# Reading the interface of a three-helix minibinder

The starting design is an 81-residue minibinder whose three helices rest against a halobacterial output domain-containing protein from Halobacteria. The target sequence may represent just one domain of that protein.

Target sequence: MVVAPESIWEMFEDLFVREYENAVVYADFDRETVLHEGEVRVLANGWVELPTGRVLSPESVHHIDAK

Starting design: SNKYEREDKVVERIEQMAKESGNPMAVLDHALSIAKVFAERFAKIQANPKYAKLRREVARERAEANAKAVVKVKAIAKAMS

Here is the predicted structure of the unmutated complex.
Amino acid sequence: MVVAPESIWEMFEDLFVREYENAVVYADFDRETVLHEGEVRVLANGWVELPTGRVLSPESVHHIDAK
Amino acid sequence: SNKYEREDKVVERIEQMAKESGNPMAVLDHALSIAKVFAERFAKIQANPKYAKLRREVARERAEANAKAVVKVKAIAKAMS
Repeated sequence: MVVAPESIWEMFEDLFVREYENAVVYADFDRETVLHEGEVRVLANGWVELPTGRVLSPESVHHIDAK
Repeated sequence: SNKYEREDKVVERIEQMAKESGNPMAVLDHALSIAKVFAERFAKIQANPKYAKLRREVARERAEANAKAVVKVKAIAKAMS
């Protein structure tokens, strides 16, 4: 059986995903612009995935307040 | 408190894949190679400017989880060798 590199890579990516159930995602330091409230997933590469499927770049997200 | 370590789940999946493989040591070595790629990635992120603080904090946490997984994979590889 051939080792499937894609599978092991995905296992490590799963290790690095962080999920927040009640987060507020801000675009700015002063927390004046709210991009999203609710569930978010922070991916291994730093991108923020929303329940709608939209992904926000690390450059567009300044703060995430999670609870 | 709830102490569910995500690295334990990942290592268990890797160990199972290795046991089902015709070449378990190749699977474990490959996993260590991938962990090295992620360790280098997280180190680079941690060196970012101050306005990327969230990214640096998350990268630090991920580097710690990655390191724990590496220790466990190495232990499994030693036991199998």

Binder helices 1 and 2 cover a largely hydrophobic stretch of the target that includes I8, W9, M11, F12, L15 and F16. Helix 3 also meets target L15 and F16, and reaches across to target R18 and I64. All structures and binding effects here are computed, not measured in a laboratory.

Each round mutates the current lead, meaning the best binder so far, and mutations carry forward only if the prediction improves.

## Helix 2 and the target's N-terminal stretch

Binder V27, in helix 2, rests against target V3. What does V27→L do to this contact?

Result: The variant is predicted to bind worse than the starting design. It cannot be placed reliably on the target, so no new contacts are available to explain the loss.

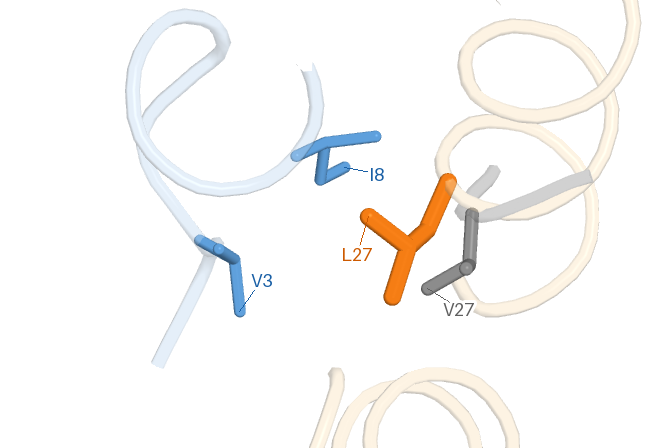
V27→L near target V3 and I8, with the old side chain gray, the new one orange and target residues blue. Throughout, dashed lines are the polar contacts of just the one model drawn; the text counts only contacts that most of the models share.

Binder R6 grazes target L15 and V17, while binder I34 nestles among target I8, W9 and F12. How does R6→Q + I34→L fare?

Result: Predicted binding is reduced, and no dependable pose emerges. Leucine may fit the hydrophobic cluster less well, or the arginine may matter; the pair does not separate these possibilities.

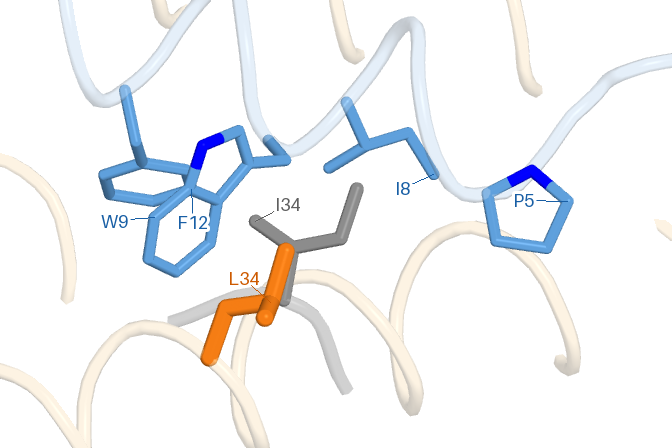
I34→L with target P5, I8, W9 and F12.

## Helix 3 and the aromatic patch

Binder R55, in helix 3, makes only glancing contact with target P58. What follows from R55→I?

Result: Predicted binding is far stronger, and this becomes the current lead. I55 lies against target P58 and I64, suggesting that a compact hydrophobic side chain suits this nonpolar surface better than a long, charged one. Elsewhere, binder R6 gains a hydrogen bond to the target L15 backbone, binder R13 a salt bridge with target E6, and binder R41 a contact with target N45.

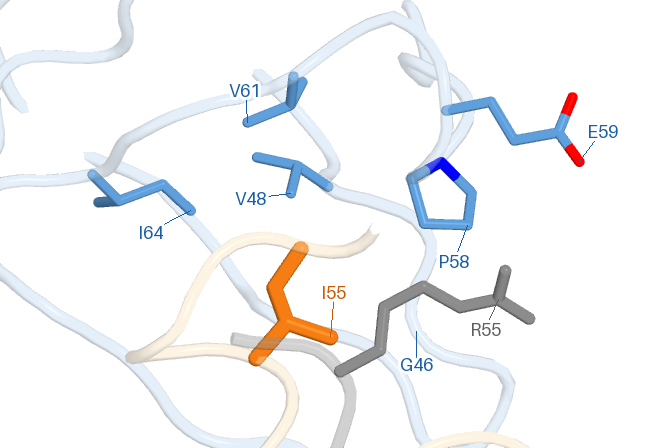
R55→I with target G46, V48, P58 and I64.

Binder F38, in helix 2, touches target W9, F12, E13, F16 and A44. With both aromatic and acidic neighbours, what should we expect of F38→K?

Result: The variant scores far below the current lead and has no reliable placement. Lysine could in principle pair with target E13, but that probably cannot repay the cost of removing a ring and burying a charge among aromatics.

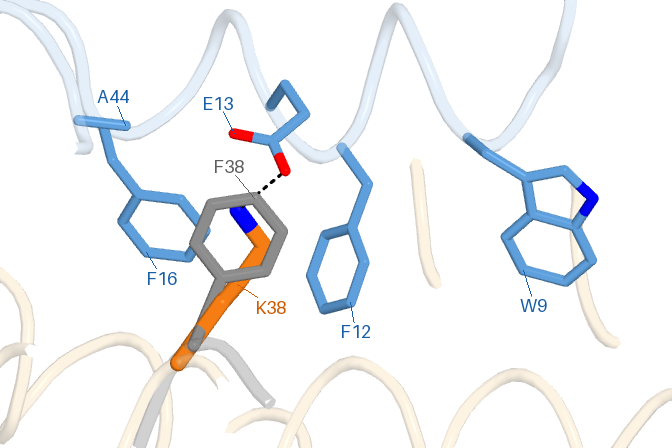
F38→K with target W9, F12, E13 and F16.

Binder R62, in helix 3, leans on target F16 and hydrogen-bonds to its backbone. What happens with R62→Y?

Result: Predicted binding is much weaker, with no trustworthy pose. Tyrosine can donate a hydrogen bond, but its rigid ring may be unable to bring the hydroxyl to that backbone.

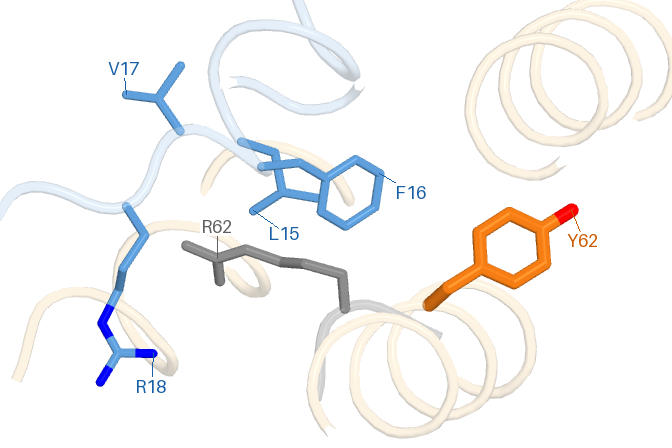
R62→Y laid onto the earlier design's pose, with target L15, F16, V17 and R18.

## The loop and the edges of the interface

Binder A52, in the loop before helix 3, touches target H63. How does the much larger side chain of A52→F perform?

Result: Predicted binding is essentially unchanged, so alanine stays. F52 spreads over target V61 through I64, and binder K50 reaches target E59. However, binder I55 loses target I64, binder F42 loses target A44, and the salt bridge to target E6 disappears. The gains and losses may cancel.

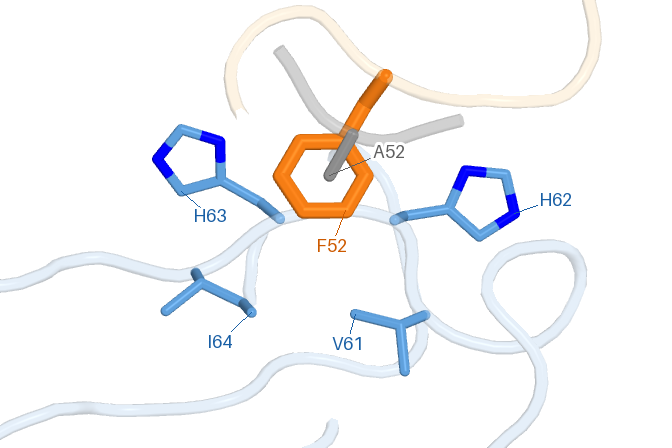
A52→F with target V61, H62, H63 and I64.

Binder E7, in helix 1, lies against target L15. What is the effect of E7→M?

Result: The modelled interface improves, and M7 joins the current lead. Methionine only brushes target L15, and binder F42 loses its contact with target A44, so added packing does not explain the gain. Removing a charge beside a hydrophobic residue is one possible reason.

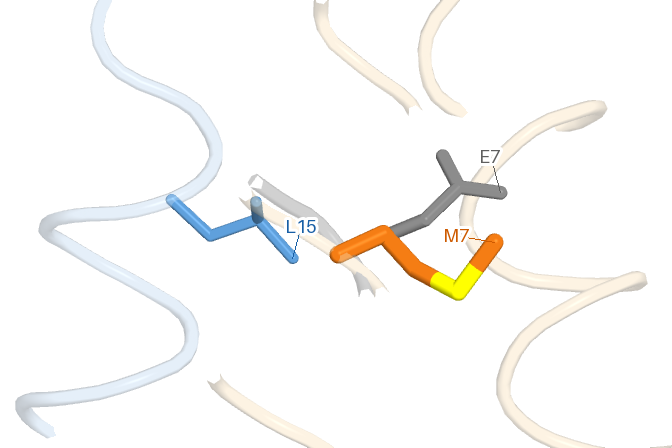
E7→M beside target L15.

Binder H30, in helix 2, scarcely reaches target I8. Where does H30→L leave the design?

Result: It scores about level with the current lead and is not kept. L30 meets target P5 and I8, and binder V27 settles against target V3, but these contacts apparently add little.

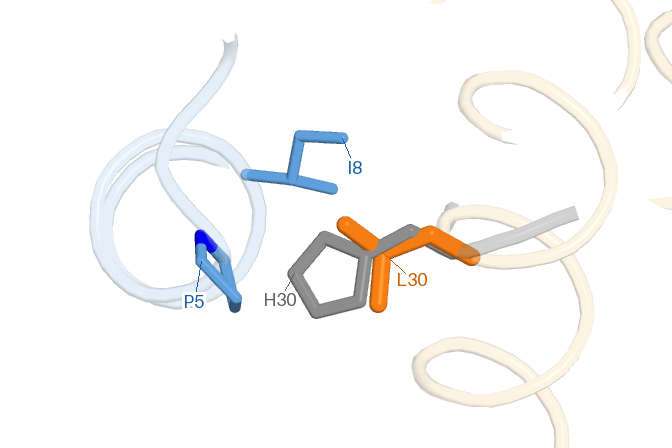
H30→L with target P5 and I8.

## Around target F16

In the current lead, binder R62 hydrogen-bonds to the backbone of target F16, V42 and L43, and also rests on the first two. What comes of R62→V?

Result: The variant is predicted to bind far worse, and its position on the target is uncertain. Valine's short side chain cannot form hydrogen bonds, which probably leaves target backbone groups without a partner.

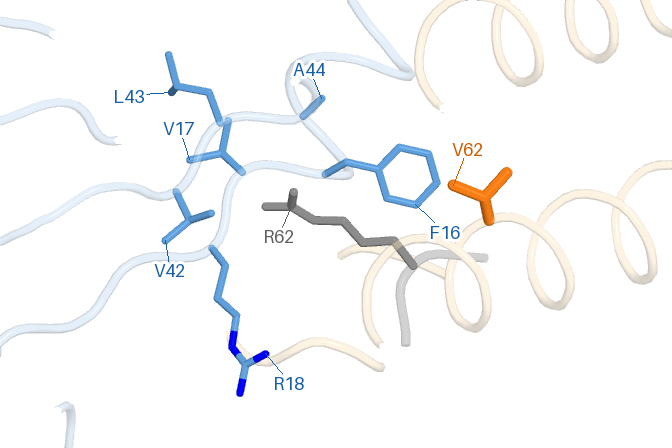
R62→V laid onto the earlier design's pose, with target F16, V42 and L43.

One helical turn along, binder N66 also touches target F16. How does this site respond to N66→Y?

Result: Predicted binding is sharply reduced, and no convincing pose is found. Aromatic rings often pack well together, but there may be too little room here for tyrosine.

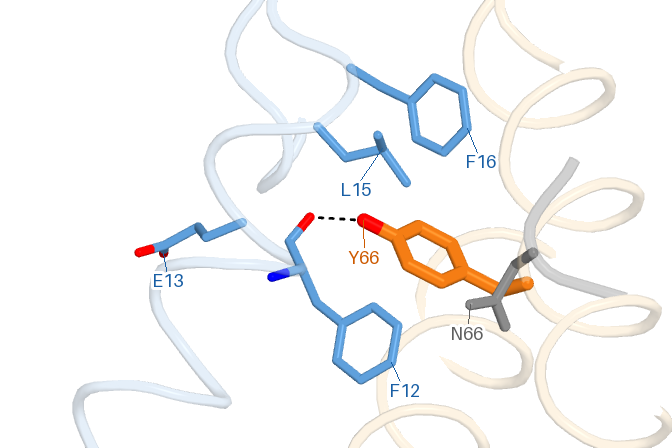
N66→Y with target F12, E13, L15 and F16.

## The target's first helix and the binder's loop

Binder A31, in helix 2, sits against target I8. What does A31→V change?

Result: Predicted binding stays about the same, and the mutation is left behind. V31 touches both I8 and F12 of the target, while binder I14 loses target F12, so one contact may simply replace another.

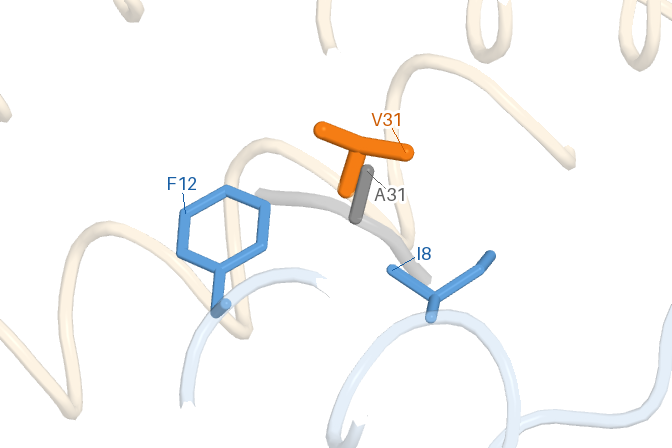
A31→V with target I8 and F12.

Binder R13, in helix 1, forms a salt bridge with target E6 and lies along target M11. What happens when R13→G removes the side chain?

Result: The variant scores about the same as the current lead, which keeps its arginine. G13 hardly contacts target M11, but binder V10 now does, and binder V27 meets target V3. The salt bridge seems to contribute little, as is common when water competes for the charges.

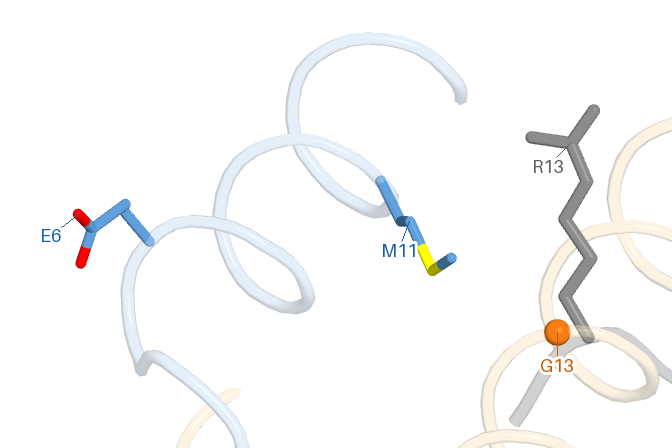
R13→G with target E6 and M11.

Back in the loop, binder A52 now only skims target P58, V61, H62 and H63. How does A52→V compare?

Result: Predicted binding is effectively unchanged, and alanine remains. V52 contacts target H62, H63 and I64, and binder V10 picks up target M11. As with phenylalanine, extra contact from this position appears to count for little.

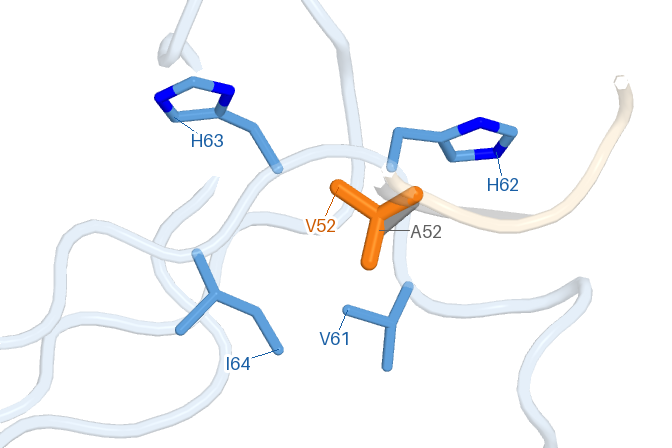
A52→V with target V61, H62, H63 and I64.

Binder I14, in helix 1, touches target F12, and binder Y51, in the loop, covers target P58 and E59. What does I14→V + Y51→L bring?

Result: The modelled interface deteriorates greatly. V14 has no consistent contact with the target, and L51 keeps only target P58. Binder M17 and A31 lose target M11 and I8, respectively, although binder V10 and L54 gain target M11 and A66. The smaller side chains probably loosen the fit, but neither mutation can be blamed alone.

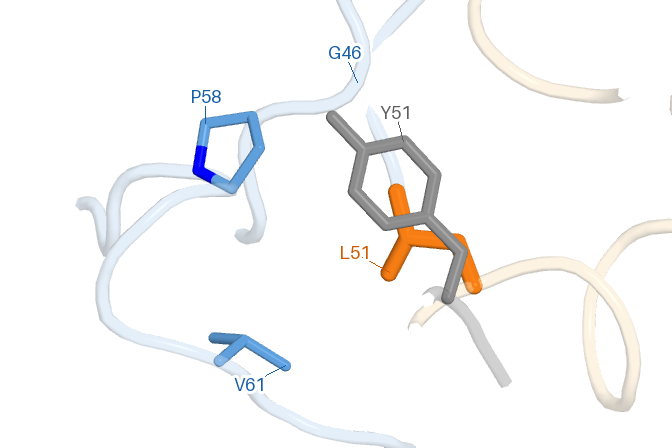
Y51→L with the old binder laid onto the new pose, near target G46, P58 and V61.

## The target's strands and the neighbouring helical face

Binder R62 still hydrogen-bonds to the backbone of target F16, V42 and L43. Leucine reaches farther than valine, so how does R62→L do?

Result: It scores far below the current lead, without a credible pose. Extra hydrophobic reach apparently cannot substitute for hydrogen bonding.

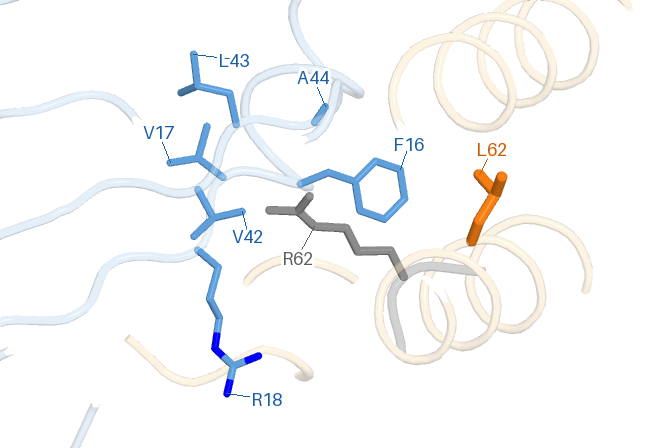
R62→L laid onto the earlier design's pose, with target F16, V42 and L43.

Tryptophan offers that same stretch of target backbone a broad ring with an NH donor. What is the outcome of R62→W?

Result: Predicted binding is far weaker, and the placement is again unreliable. As with tyrosine, a donor fixed on a bulky ring may not fit the geometry.

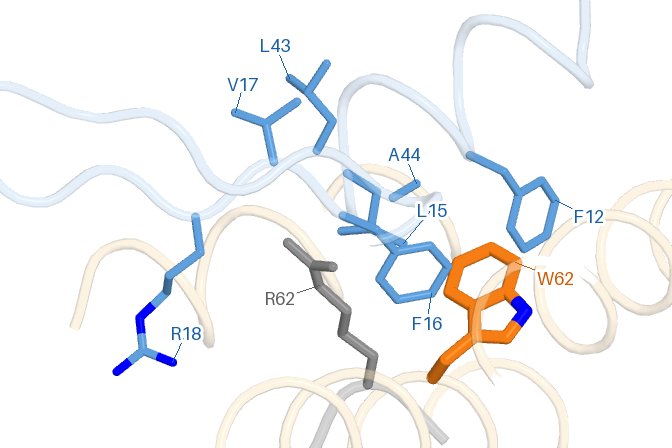
R62→W laid onto the earlier design's pose, with target F12, F16, R18 and L43.

Binder V58, in helix 3, lightly touches target R18 and Y20. What does V58→F do here?

Result: The variant is predicted to bind worse. F58 contacts target V17, R18 and V42, and binder V10 gains target M11. But binder R62 loses its hydrogen bonds to target V42 and L43 and sits near the like charge of target R18, while binder R6 loses its bond to target L15. The ring seems to gain packing at the expense of polar contacts.

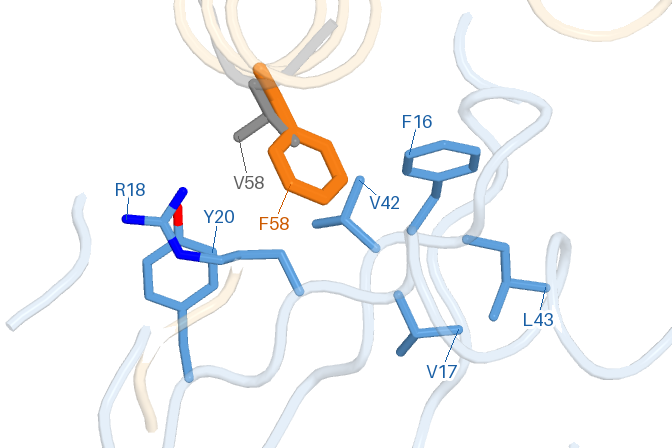
V58→F with target V17, R18, Y20 and V42.

Binder H30 has only a faint contact with target I8, and binder A69, in helix 3, has no lasting target contact. What about H30→I + A69→L?

Result: Predicted binding is improved, and both mutations enter the current lead. I30 meets target P5, L69 reaches target F12, and binder V27 gains target V3. Binder I14, M17 and A31 give up contacts with target F12, M11 and I8, respectively. The hydrophobic packing may be better distributed, but neither mutation is tested alone, so the credit belongs to the pair.

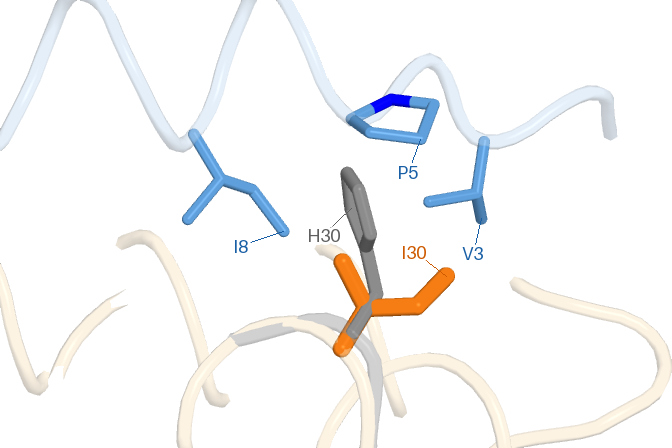
H30→I with target V3, P5 and I8.

Binder R62 retains its hydrogen bonds to the target backbone at F16, V42 and L43, and its packing against target F16 and V42. How does R62→N fare?

Result: The variant is predicted to bind better and becomes the current lead. N62 keeps the contact and backbone hydrogen bond with target F16 alone, while binder I55 gains target G46 and binder V58 gains target V42. A small amide may preserve the important bond while letting helix 3 settle closer.

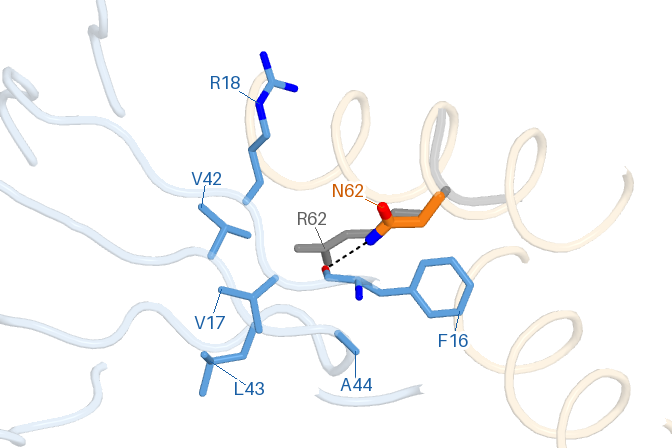
R62→N with target F16, R18, V42 and L43.

## The whole interface

The best design overall carries E7→M + H30→I + R55→I + R62→N + A69→L. It is predicted to bind far better than the starting design, and its interface is modelled with confidence.

Final sequence: SNKYERMDKVVERIEQMAKESGNPMAVLDIALSIAKVFAERFAKIQANPKYAKLIREVARENAEANAKLVVKVKAIAKAMS

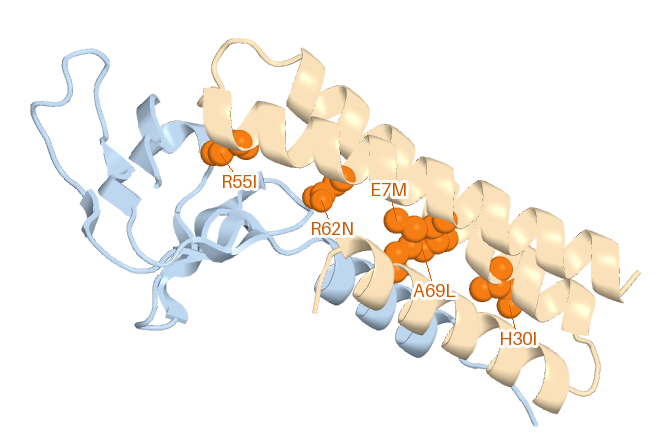
The final complex, with the target pale blue, the binder pale orange and side chains that differ from the start as orange spheres.

The predictions favor hydrophobic cover for two target surfaces. Over target I8, W9, F12 and F16, the binder places aromatic F38 with aliphatic I34 and L69, flanked by V27 and I30, and does better with methionine than glutamate at position 7. Over target P58 and I64, compact, nonpolar binder I55 gives the clearest single gain, with binder Y51 alongside.

Between these surfaces, the predictions favor a polar side chain at binder position 62 that can hydrogen-bond to the target F16 backbone, with asparagine ahead of arginine. Binder R41 and E61 form salt bridges with target E13 and R18, though no round tests them.

The changes to avoid in the binder are a positive charge at 38, aliphatic or aromatic side chains at 62, large rings at 58 or 66, and shrinking 14 and 51 together. V27→L and R6→Q + I34→L are also disfavored. Added bulk at 31 or 52 leaves predicted binding about the same, so more contact alone is a poor guide to what this target prefers.